A protein surface that mixes charged and greasy side chains poses an awkward chemical problem. Covering the greasy parts is favorable, but it also strips water from the charges next door, which then need new partners. The site here, on the FMN-dependent NADPH-azoreductase of Staphylococcus aureus, is such a surface, and the binder is a nanobody.

Target sequence: MKGLIIIGSAQVNSHTSALARYLTEHFKTHDIEAEIFDLAEKPLNQLDFSGTTPSIDEIKQNMKDLKEKAMAADFLILGTPNYHGSYSGILKNALDHLNMDYFKMKPVGLIGNSGGIVSSEPLSHLRVIVRSLLGIAVPTQIATHDSDFAKNEDGSYYLNDSEFQLRARLFVDQIVSFVNNSPYEHLK

Starting nanobody: QVQLVESGGALVQPGGSLRLSCAASGFTLSDFNMRWYRQAPGKEREWVAAIITDLGATTYEDSVKGRFTISRDDARNTVYLQMNSLKPEDTAVYYCAARPSQSALDRDPGLGYQHWGQGTQVTVSS

Co-folded model of the target and the binder:
């Protein structure tokens, strides 16, 4: 079993990516690899059906890598900052490059982080997109705030608040349960 | 209007005790994880203690565990931080904060993280 976590923060080493790293540790307790694809580190071009946008080989490779990893994943996790009460344009652009083939009947977990007012409204907005991609958004989700994190000496963030351990366990267990008990396994 | 007002900060000797209060108004404590943070001069604000509403439990940062106790009085709509065996390293401005629980966000995704209080100064010095 293998997962892909797509992070749509506009900032490298974001709080949202730190939440994703926290979750990879919980997946490891089930012997599950969950790989992080951080769009701040691996940017994509804006979707361009006219094909006139200049691009470099690194950016083209990022899109190829995202597609390969998303196709191979048994589950996906979408992580977004709270930008203006919703998901980021960066995450939406990545999703616009993908289609139903990458999401169809796969469990999708939702995570987010806010800098201002903590809110899970961006995750509610993502559920509409996941439904349109024929993914299965799991009910358990995680919404953090900048104040839920501390810094390491190297300036990276970590979730140091033990109050998230229960929620993370429920989140991971629910995704794993949906993958292992999928009624659609017989239709593949 | 959501308001959080901290009080009880003082100058104390090492080994002393102090009780901080956080008076809350404009919201129901039961939908929130109530937290204490502190900020020492020249440092970033750090988490100290929290009430985890979904578990009915308390949690503490390692350096204060066994010395500090967070509690709340729902009738007074007030949160407390009892600080015992105080050390010079505990010197900071202490802030109260209200953070929606995950179950409260499940029911009301727009329920905000409304306030930090203004802070109260704690100084531990001989």
């Amino acid at each position: 079993m293998k997962g892909l976590i797509i992070i749509g923060s506009a900032q490298v080493n974001s709080h949202t990516s730190a939440l994703a790293r926290y979750l990879t540790e919980h997946f490891k307790t089930h012997d599950i690899e969950a790989e992080i694809f951080d769009l701040a580190e691996k940017p994509l071009n804006q979707l361009d059906f006219s094909g006139t946008t200049p691009s470099i080989d690194e950016i083209k490779q990022n899109m190829k890598d995202l597609k390969e990893k998303a196709m191979a994943a048994d589950f996906l996790i979408l992580g977004t900052p709270n930008y203006h009460g919703s998901y980021s344009g960066i995450l939406k652009n990545a999703l616009d490059h993908l289609n139903m083939d990458y999401f169809k009947m796969k469990p999708v977990g939702l995570i987010g982080n806010s800098g201002g007012i903590v809110s899970s409204e961006p995750l509610s907005h993502l559920r509409v997109i996941v439904r349109s991609l024929l993914g299965i958004a799991v009910p358990t989700q995680i919404a953090t705030h900048d104040s839920d994190f501390a810094k390491n000496e190297d300036g990276s963030y970590y979730l140091n608040d033990s109050e998230f351990q229960l929620r993370a366990r429920l989140f991971v267990d629910q995704i794993v349960s949906f993958v292992n008990n999928s009624p659609y396994e017989h239709l593949k | 209007q959501v308001q959080l007002v901290e009080s009880g900060g003082a100058l104390v000797q090492p080994g002393g005790s102090l009780r901080l209060s956080c008076a809350a108004s404009g919201f129901t404590l039961s939908d929130f994880n109530m937290r204490w943070y502190r900020q020492a001069p020249g440092k970033e604000r750090e988490w100290v203690a929290a009430i985890i509403t979904d578990l009915g439990a308390t949690t503490y940062e390692d350096s204060v565990k066994g010395r500090f106790t967070i509690s709340r009085d729902d009738a007074r709509n007030t949160v407390y931080l009892q600080m015992n065996s105080l050390k010079p390293e505990d010197t900071a401005v202490y802030y109260c904060a209200a953070r929606p629980s995950q179950s409260a966000l499940d029911r009301d995704p727009g329920l905000g993280y409304q306030h930090w209080g203004q802070g109260t100064q704690v100084t531990v010095s001989s």

Residues are numbered sequentially along each chain, with no antibody numbering scheme. Each trial mutates the parent sequence, meaning the best design so far. All structures and binding outcomes here are predicted, not measured.

Trial 1: what does R35H do in CDR1, the first of the nanobody's three binding loops?

Result: predicted binding is reduced. Histidine is shorter than arginine and mostly neutral, but neither design settles reliably on the target, so the loss cannot be traced to a contact.

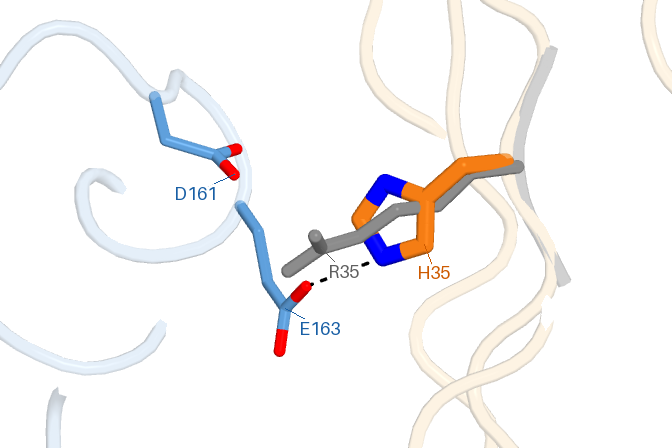
R35H near target D161 and E163, with the old side chain in gray, the new one in orange and target residues in blue. In every panel, a dashed line is a polar contact in that particular model; the text counts only contacts that most of the models share.

Trial 2: how does the binder respond to P109G in CDR3?

Result: predicted affinity falls. Glycine frees a backbone that proline holds rigid, which may make the loop costlier to order. With no trustworthy bound structure, that remains a guess.

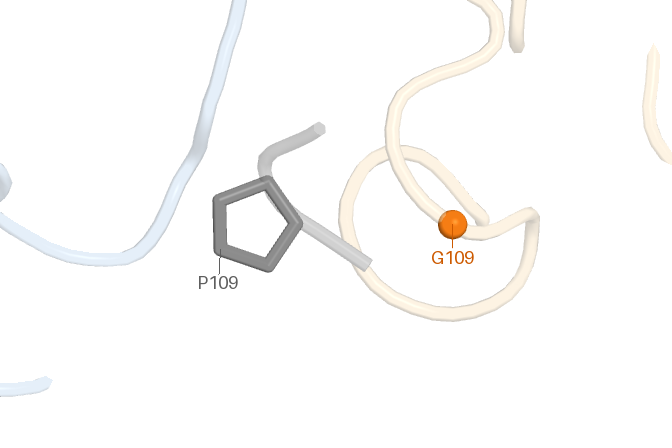
P109G, with no target residue near enough to draw.

Trial 3: what happens when D106P and P109R enter CDR3 together?

Result: predicted binding is essentially unchanged. The pair moves a proline and trades a negative charge for a positive one, yet the binder's placement stays uncertain. Neither mutation is kept, although a flat outcome for a pair says little about each member.

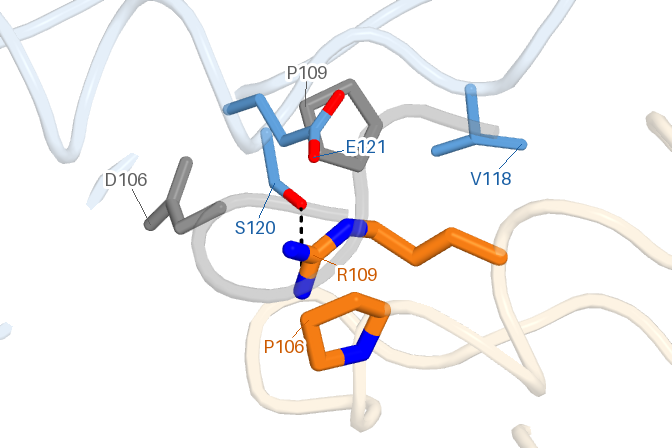
D106P and P109R beside target V118, S120 and E121.

Trial 4: what about R35K, which exchanges one positive CDR1 side chain for another?

Result: predicted affinity stays about level. The lysine forms salt bridges with target D148 and D161, whereas the parent offers no reliable contacts for comparison. Plausible charge pairs do not by themselves make a better design, and R35 stays.

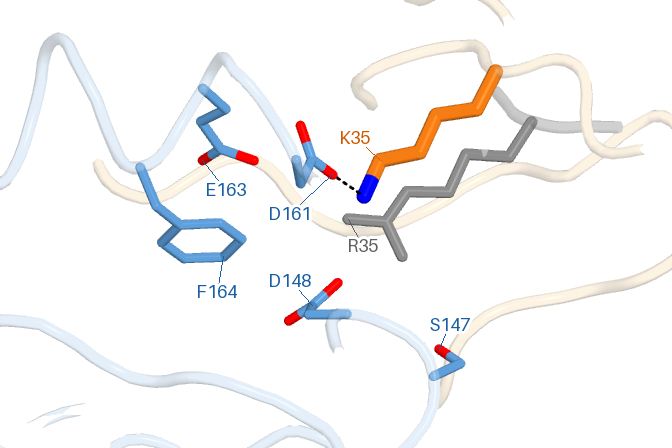
R35K among target S147, D148, D161, E163 and F164.

Trial 5: does P109W, a large aromatic in CDR3, make a difference?

Result: there is little change in predicted binding. Tryptophan offers plenty of surface to bury, but the nanobody still has no well-defined position on the target. The starting design remains the parent sequence.

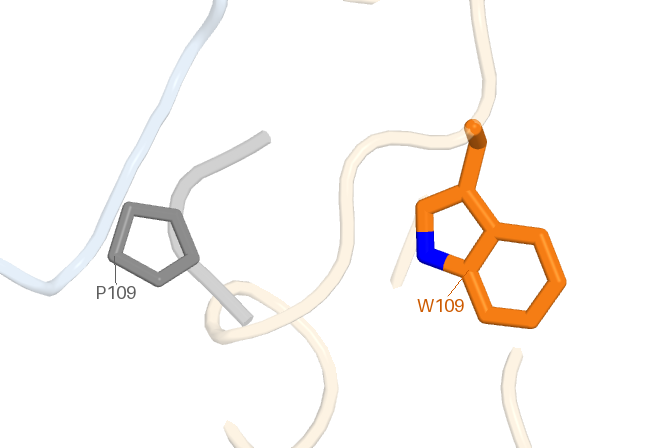
P109W, with no target residue in drawing range.

Trial 6: what follows from Q102D in CDR3?

Result: predicted affinity drops, and Q102 is retained. The mutation shortens a neutral side chain and makes it negative. Both complexes are too uncertain to show which change matters.

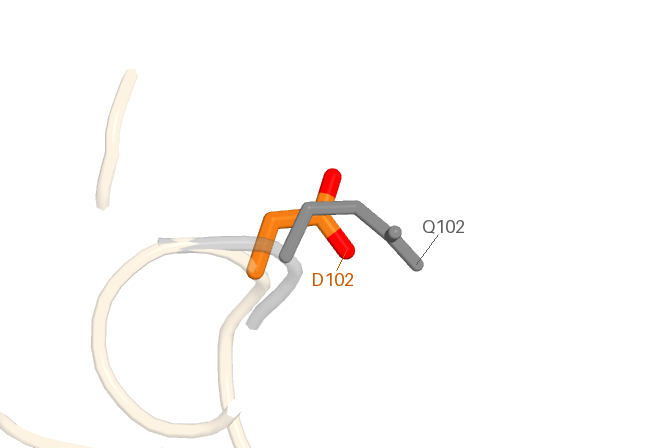
Q102D, with no target residue close enough to appear.

Trial 7: how do P109R and Q114D fare as a pair in CDR3?

Result: predicted affinity rises sharply, and the double mutant becomes the parent sequence. The nanobody now has a defined placement. Its R109 lies against target I117 and forms a salt bridge with E121, while its D114 only grazes target S147.

Arginine suits this spot because its hydrocarbon stem can cover an isoleucine while its charged tip meets a carboxylate. The contacts suggest that R109 matters more, but this trial cannot divide the credit. P109R brought no gain in trial 3, so either D106P masked it there or Q114D contributes here, or both.

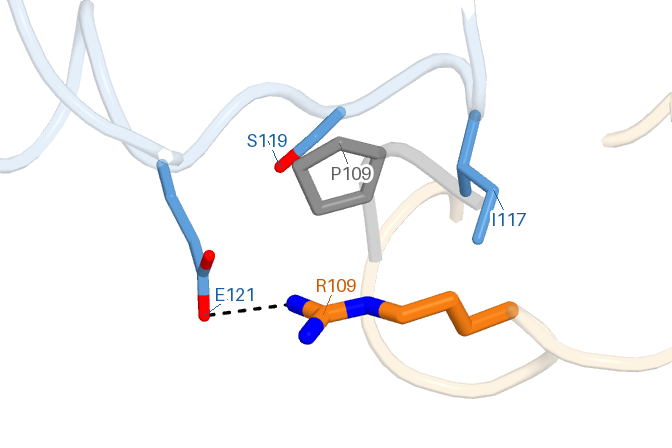
P109R with target I117, S119 and E121.

Trial 8: does L29I, a change of branching in CDR1, matter?

Result: predicted binding is about the same, so L29 stays. Neither side chain makes consistent contact with the target. Elsewhere, binder I52 gains packing against target L166 and binder D106 against S120, while binder R109 loses its packing against I117. These shifts bring no net benefit.

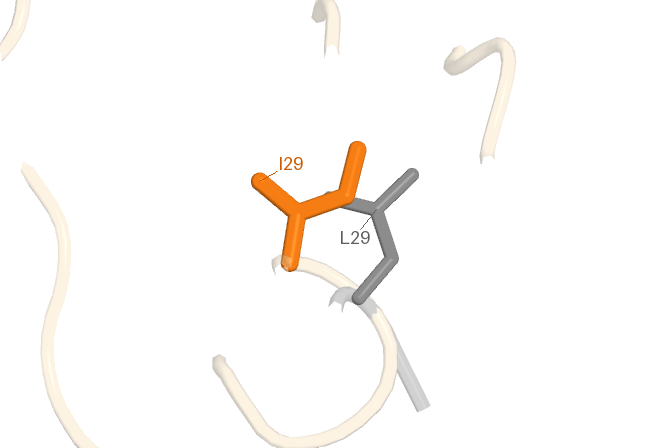
L29I, with no target residue near enough to show.

Trial 9: what is the effect of D108Y in CDR3?

Result: the modelled interface improves, and Y108 is carried forward. Neither the aspartate nor the tyrosine touches the target steadily, so the effect is presumably indirect. Removing a negative charge near an acidic surface could help, as could reshaping the loop. Binder I52 and D106 gain packing against target L166 and S120, respectively, but they also did so in trial 8, so those contacts alone do not explain the gain.

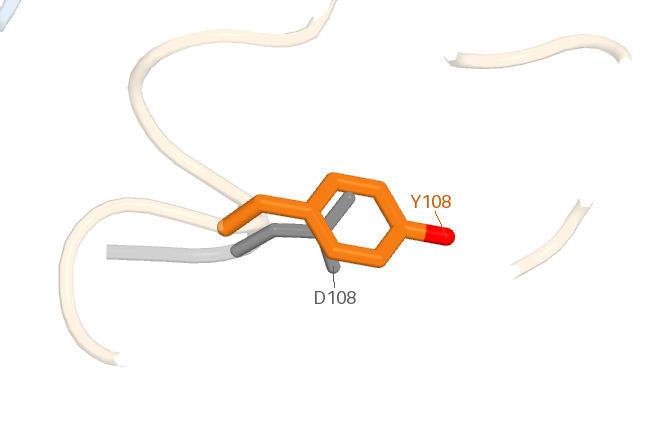
D108Y, with no target residue within drawing distance.

Trial 10: what comes of combining N33R in CDR1 with L55V in CDR2?

Result: the modelled interface deteriorates, and both mutations are dropped. Binder N33 hydrogen-bonds to target E163, whereas R33 forms salt bridges with D161 and E163 and rests against E163 and F164. Binder L55 covers target L166, R167 and L170, but the shorter valine just brushes L166.

Binder D54 also loses its salt bridge to target R167 and ends up near the like charge of E163. Those CDR2 losses may outweigh the new salt bridges, though neither mutation is tested alone.

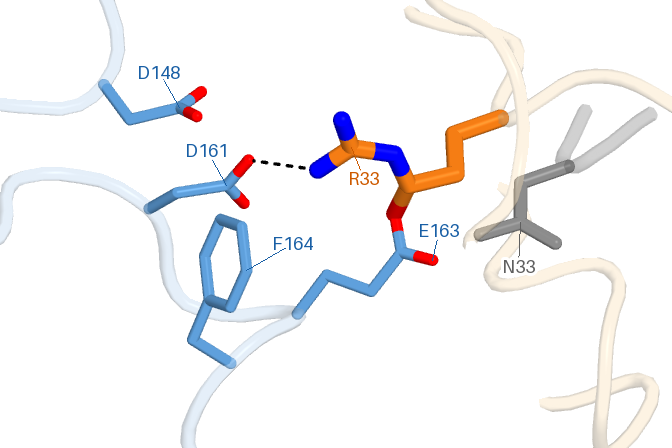
N33R with target D148, D161, E163 and F164.

Trial 11: what does D106P do on its own?

Result: predicted binding is greatly reduced, so D106 stays. This CDR3 aspartate hydrogen-bonds to target S119 and S120, including the S120 backbone, and sits snugly against S120. Proline has no polar side-chain group and scarcely reaches S120. Nearby, binder L105 loses its packing against target S119, as does R109 against I117, suggesting that the whole stretch of loop is disturbed. That could account for the flat outcome of trial 3.

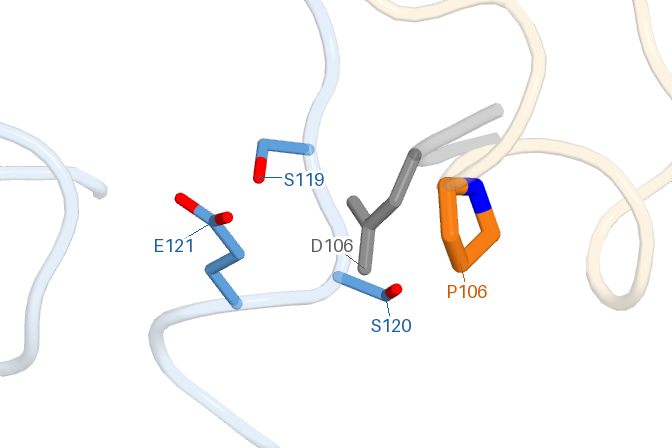
D106P beside target S119, S120 and E121.

Trial 12: how does I52S, a small polar residue in place of a hydrophobic one, affect CDR2?

Result: predicted affinity rises slightly, and S52 joins the parent sequence. Binder I52 presses against target E163 and L166, while serine makes only glancing contact with L166. Other binder residues step in: Y37 hydrogen-bonds to E163, R99 packs against E163, and T59 meets L166. In exchange, binder R35 and R99 lose salt bridges to target D161, and L55 loses its packing against R167. The smaller side chain may let the surfaces settle into a marginally better fit.

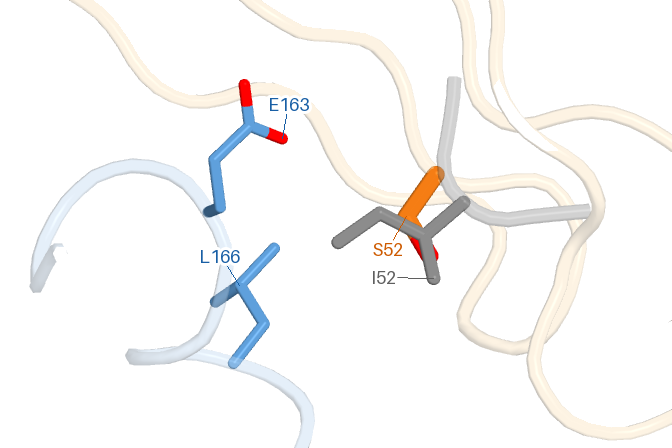
I52S next to target E163 and L166.

Trial 13: what happens with R109V, a compact hydrophobic residue in CDR3?

Result: predicted affinity falls steeply, and the mutation is discarded. Valine still touches target I117, but arginine's packing and salt bridge with E121 are gone. Binder D106 also loses its packing against target S120, and contacts around target E163 rearrange. Hydrophobic contact alone appears insufficient at this position.

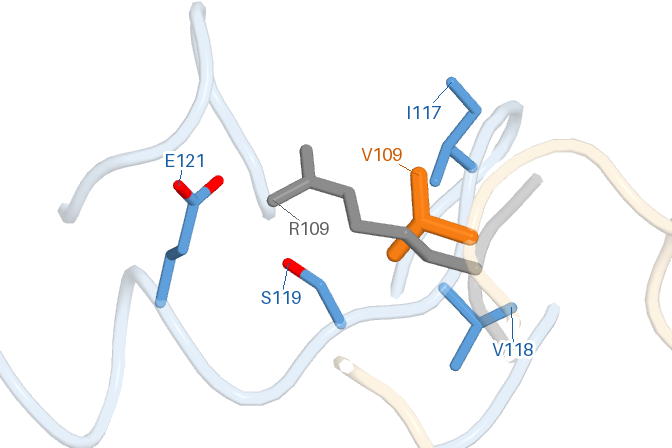
R109V with target I117, V118, S119 and E121.

Trial 14: and R109W, with a much larger side chain at the same position?

Result: the modelled interface deteriorates badly, so R109 remains. Tryptophan also lies against target I117 without engaging E121. Since small and large hydrophobic residues both lose so much, the likely missing ingredient is the charge pair.

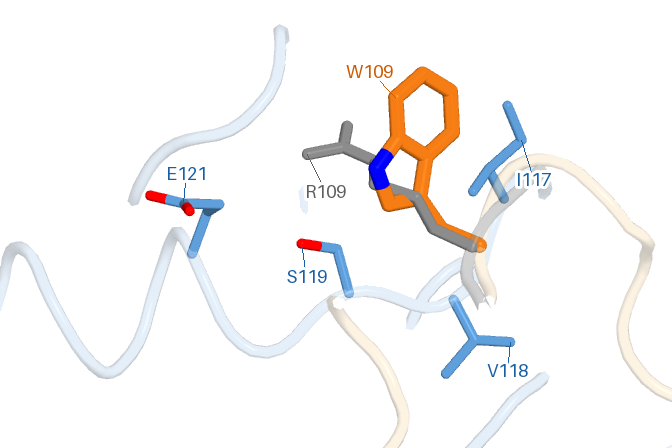
R109W with target I117, V118, S119 and E121.

Trial 15: how does D54W in CDR2 behave alongside R109V?

Result: predicted binding is much reduced, and neither mutation is adopted. Binder W54 rests against target L170 and V109 against I117, at the price of salt bridges to R167 and E121. Binder L55 also loses its packing against target L166. R109V alone already causes a large loss, so the separate effect of D54W is unknown.

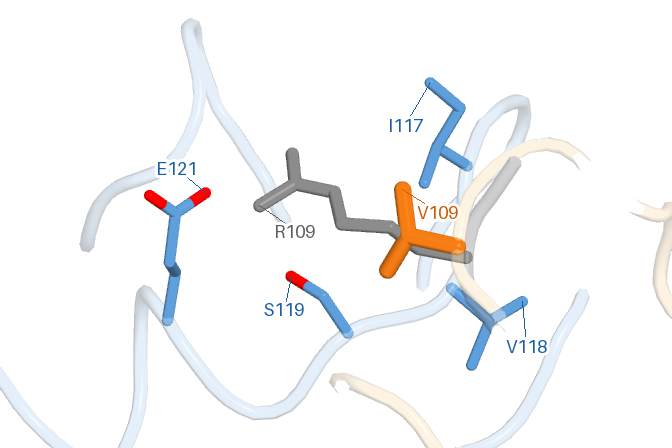
R109V in the double mutant, near target I117, V118, S119 and E121.

Trial 16: what does D106P do now that the parent sequence carries S52?

Result: predicted affinity again falls a long way, and D106 is kept. The aspartate's hydrogen bonds and packing with target S120 give way to a complex with no dependable arrangement. As in trial 11, the cause could be lost polar contacts, proline's constraint on the backbone, or both.

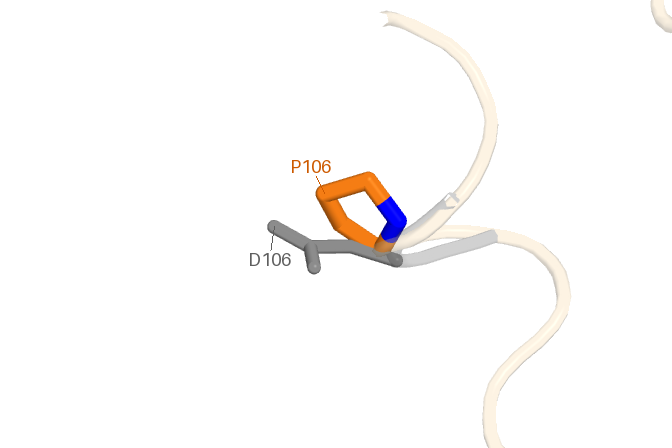
D106P, with no target residue close enough to draw.

The best design overall comes from trial 12 and carries I52S, D108Y, P109R and Q114D. Its predicted binding is far better than that of the starting nanobody, although confidence in the modelled interface is only moderate.

Final nanobody: QVQLVESGGALVQPGGSLRLSCAASGFTLSDFNMRWYRQAPGKEREWVAAISTDLGATTYEDSVKGRFTISRDDARNTVYLQMNSLKPEDTAVYYCAARPSQSALDRYRGLGYDHWGQGTQVTVSS

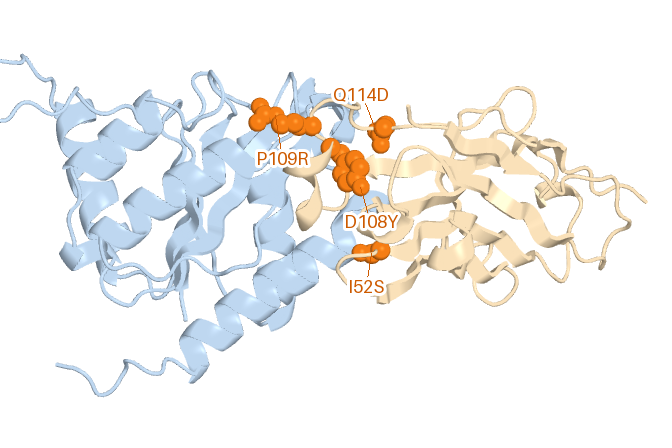
The final complex, with the target in pale blue, the binder in pale orange and side chains that differ from the start as orange spheres.

The predictions favor a binder whose CDR3 matches the target's stretch from I117 to E121. The clearest preferences are arginine at binder position 109, covering I117 while pairing with E121, and aspartate at 106, hydrogen-bonding to S120. Binder L105 adds packing against target V118 and S119. In the same binder loop, Q102 hydrogen-bonds to the backbone of target A143, while R99 and Y113 engage target D148 through a salt bridge and a hydrogen bond.

The other main surface is the target's helix from S162 to L170. Here the model places binder R35 and Y37 as polar partners for E163, W47 against S162, L55 and T59 over the leucine patch, and D54 opposite R167. Most of these roles rest on modelled contacts alone. A small serine at binder position 52 is slightly preferred to isoleucine, and tyrosine at 108 is preferred to aspartate despite having no steady contact. Binder D114 is less certain, since it is never tested alone and sits near the like charge of target D148.

The predictions argue against proline at binder position 106, purely hydrophobic replacements for R109, histidine at 35 and aspartate at 102, and more tentatively against shortening L55. They favor covering this target's greasy side chains while giving the neighboring charges and hydroxyls a partner.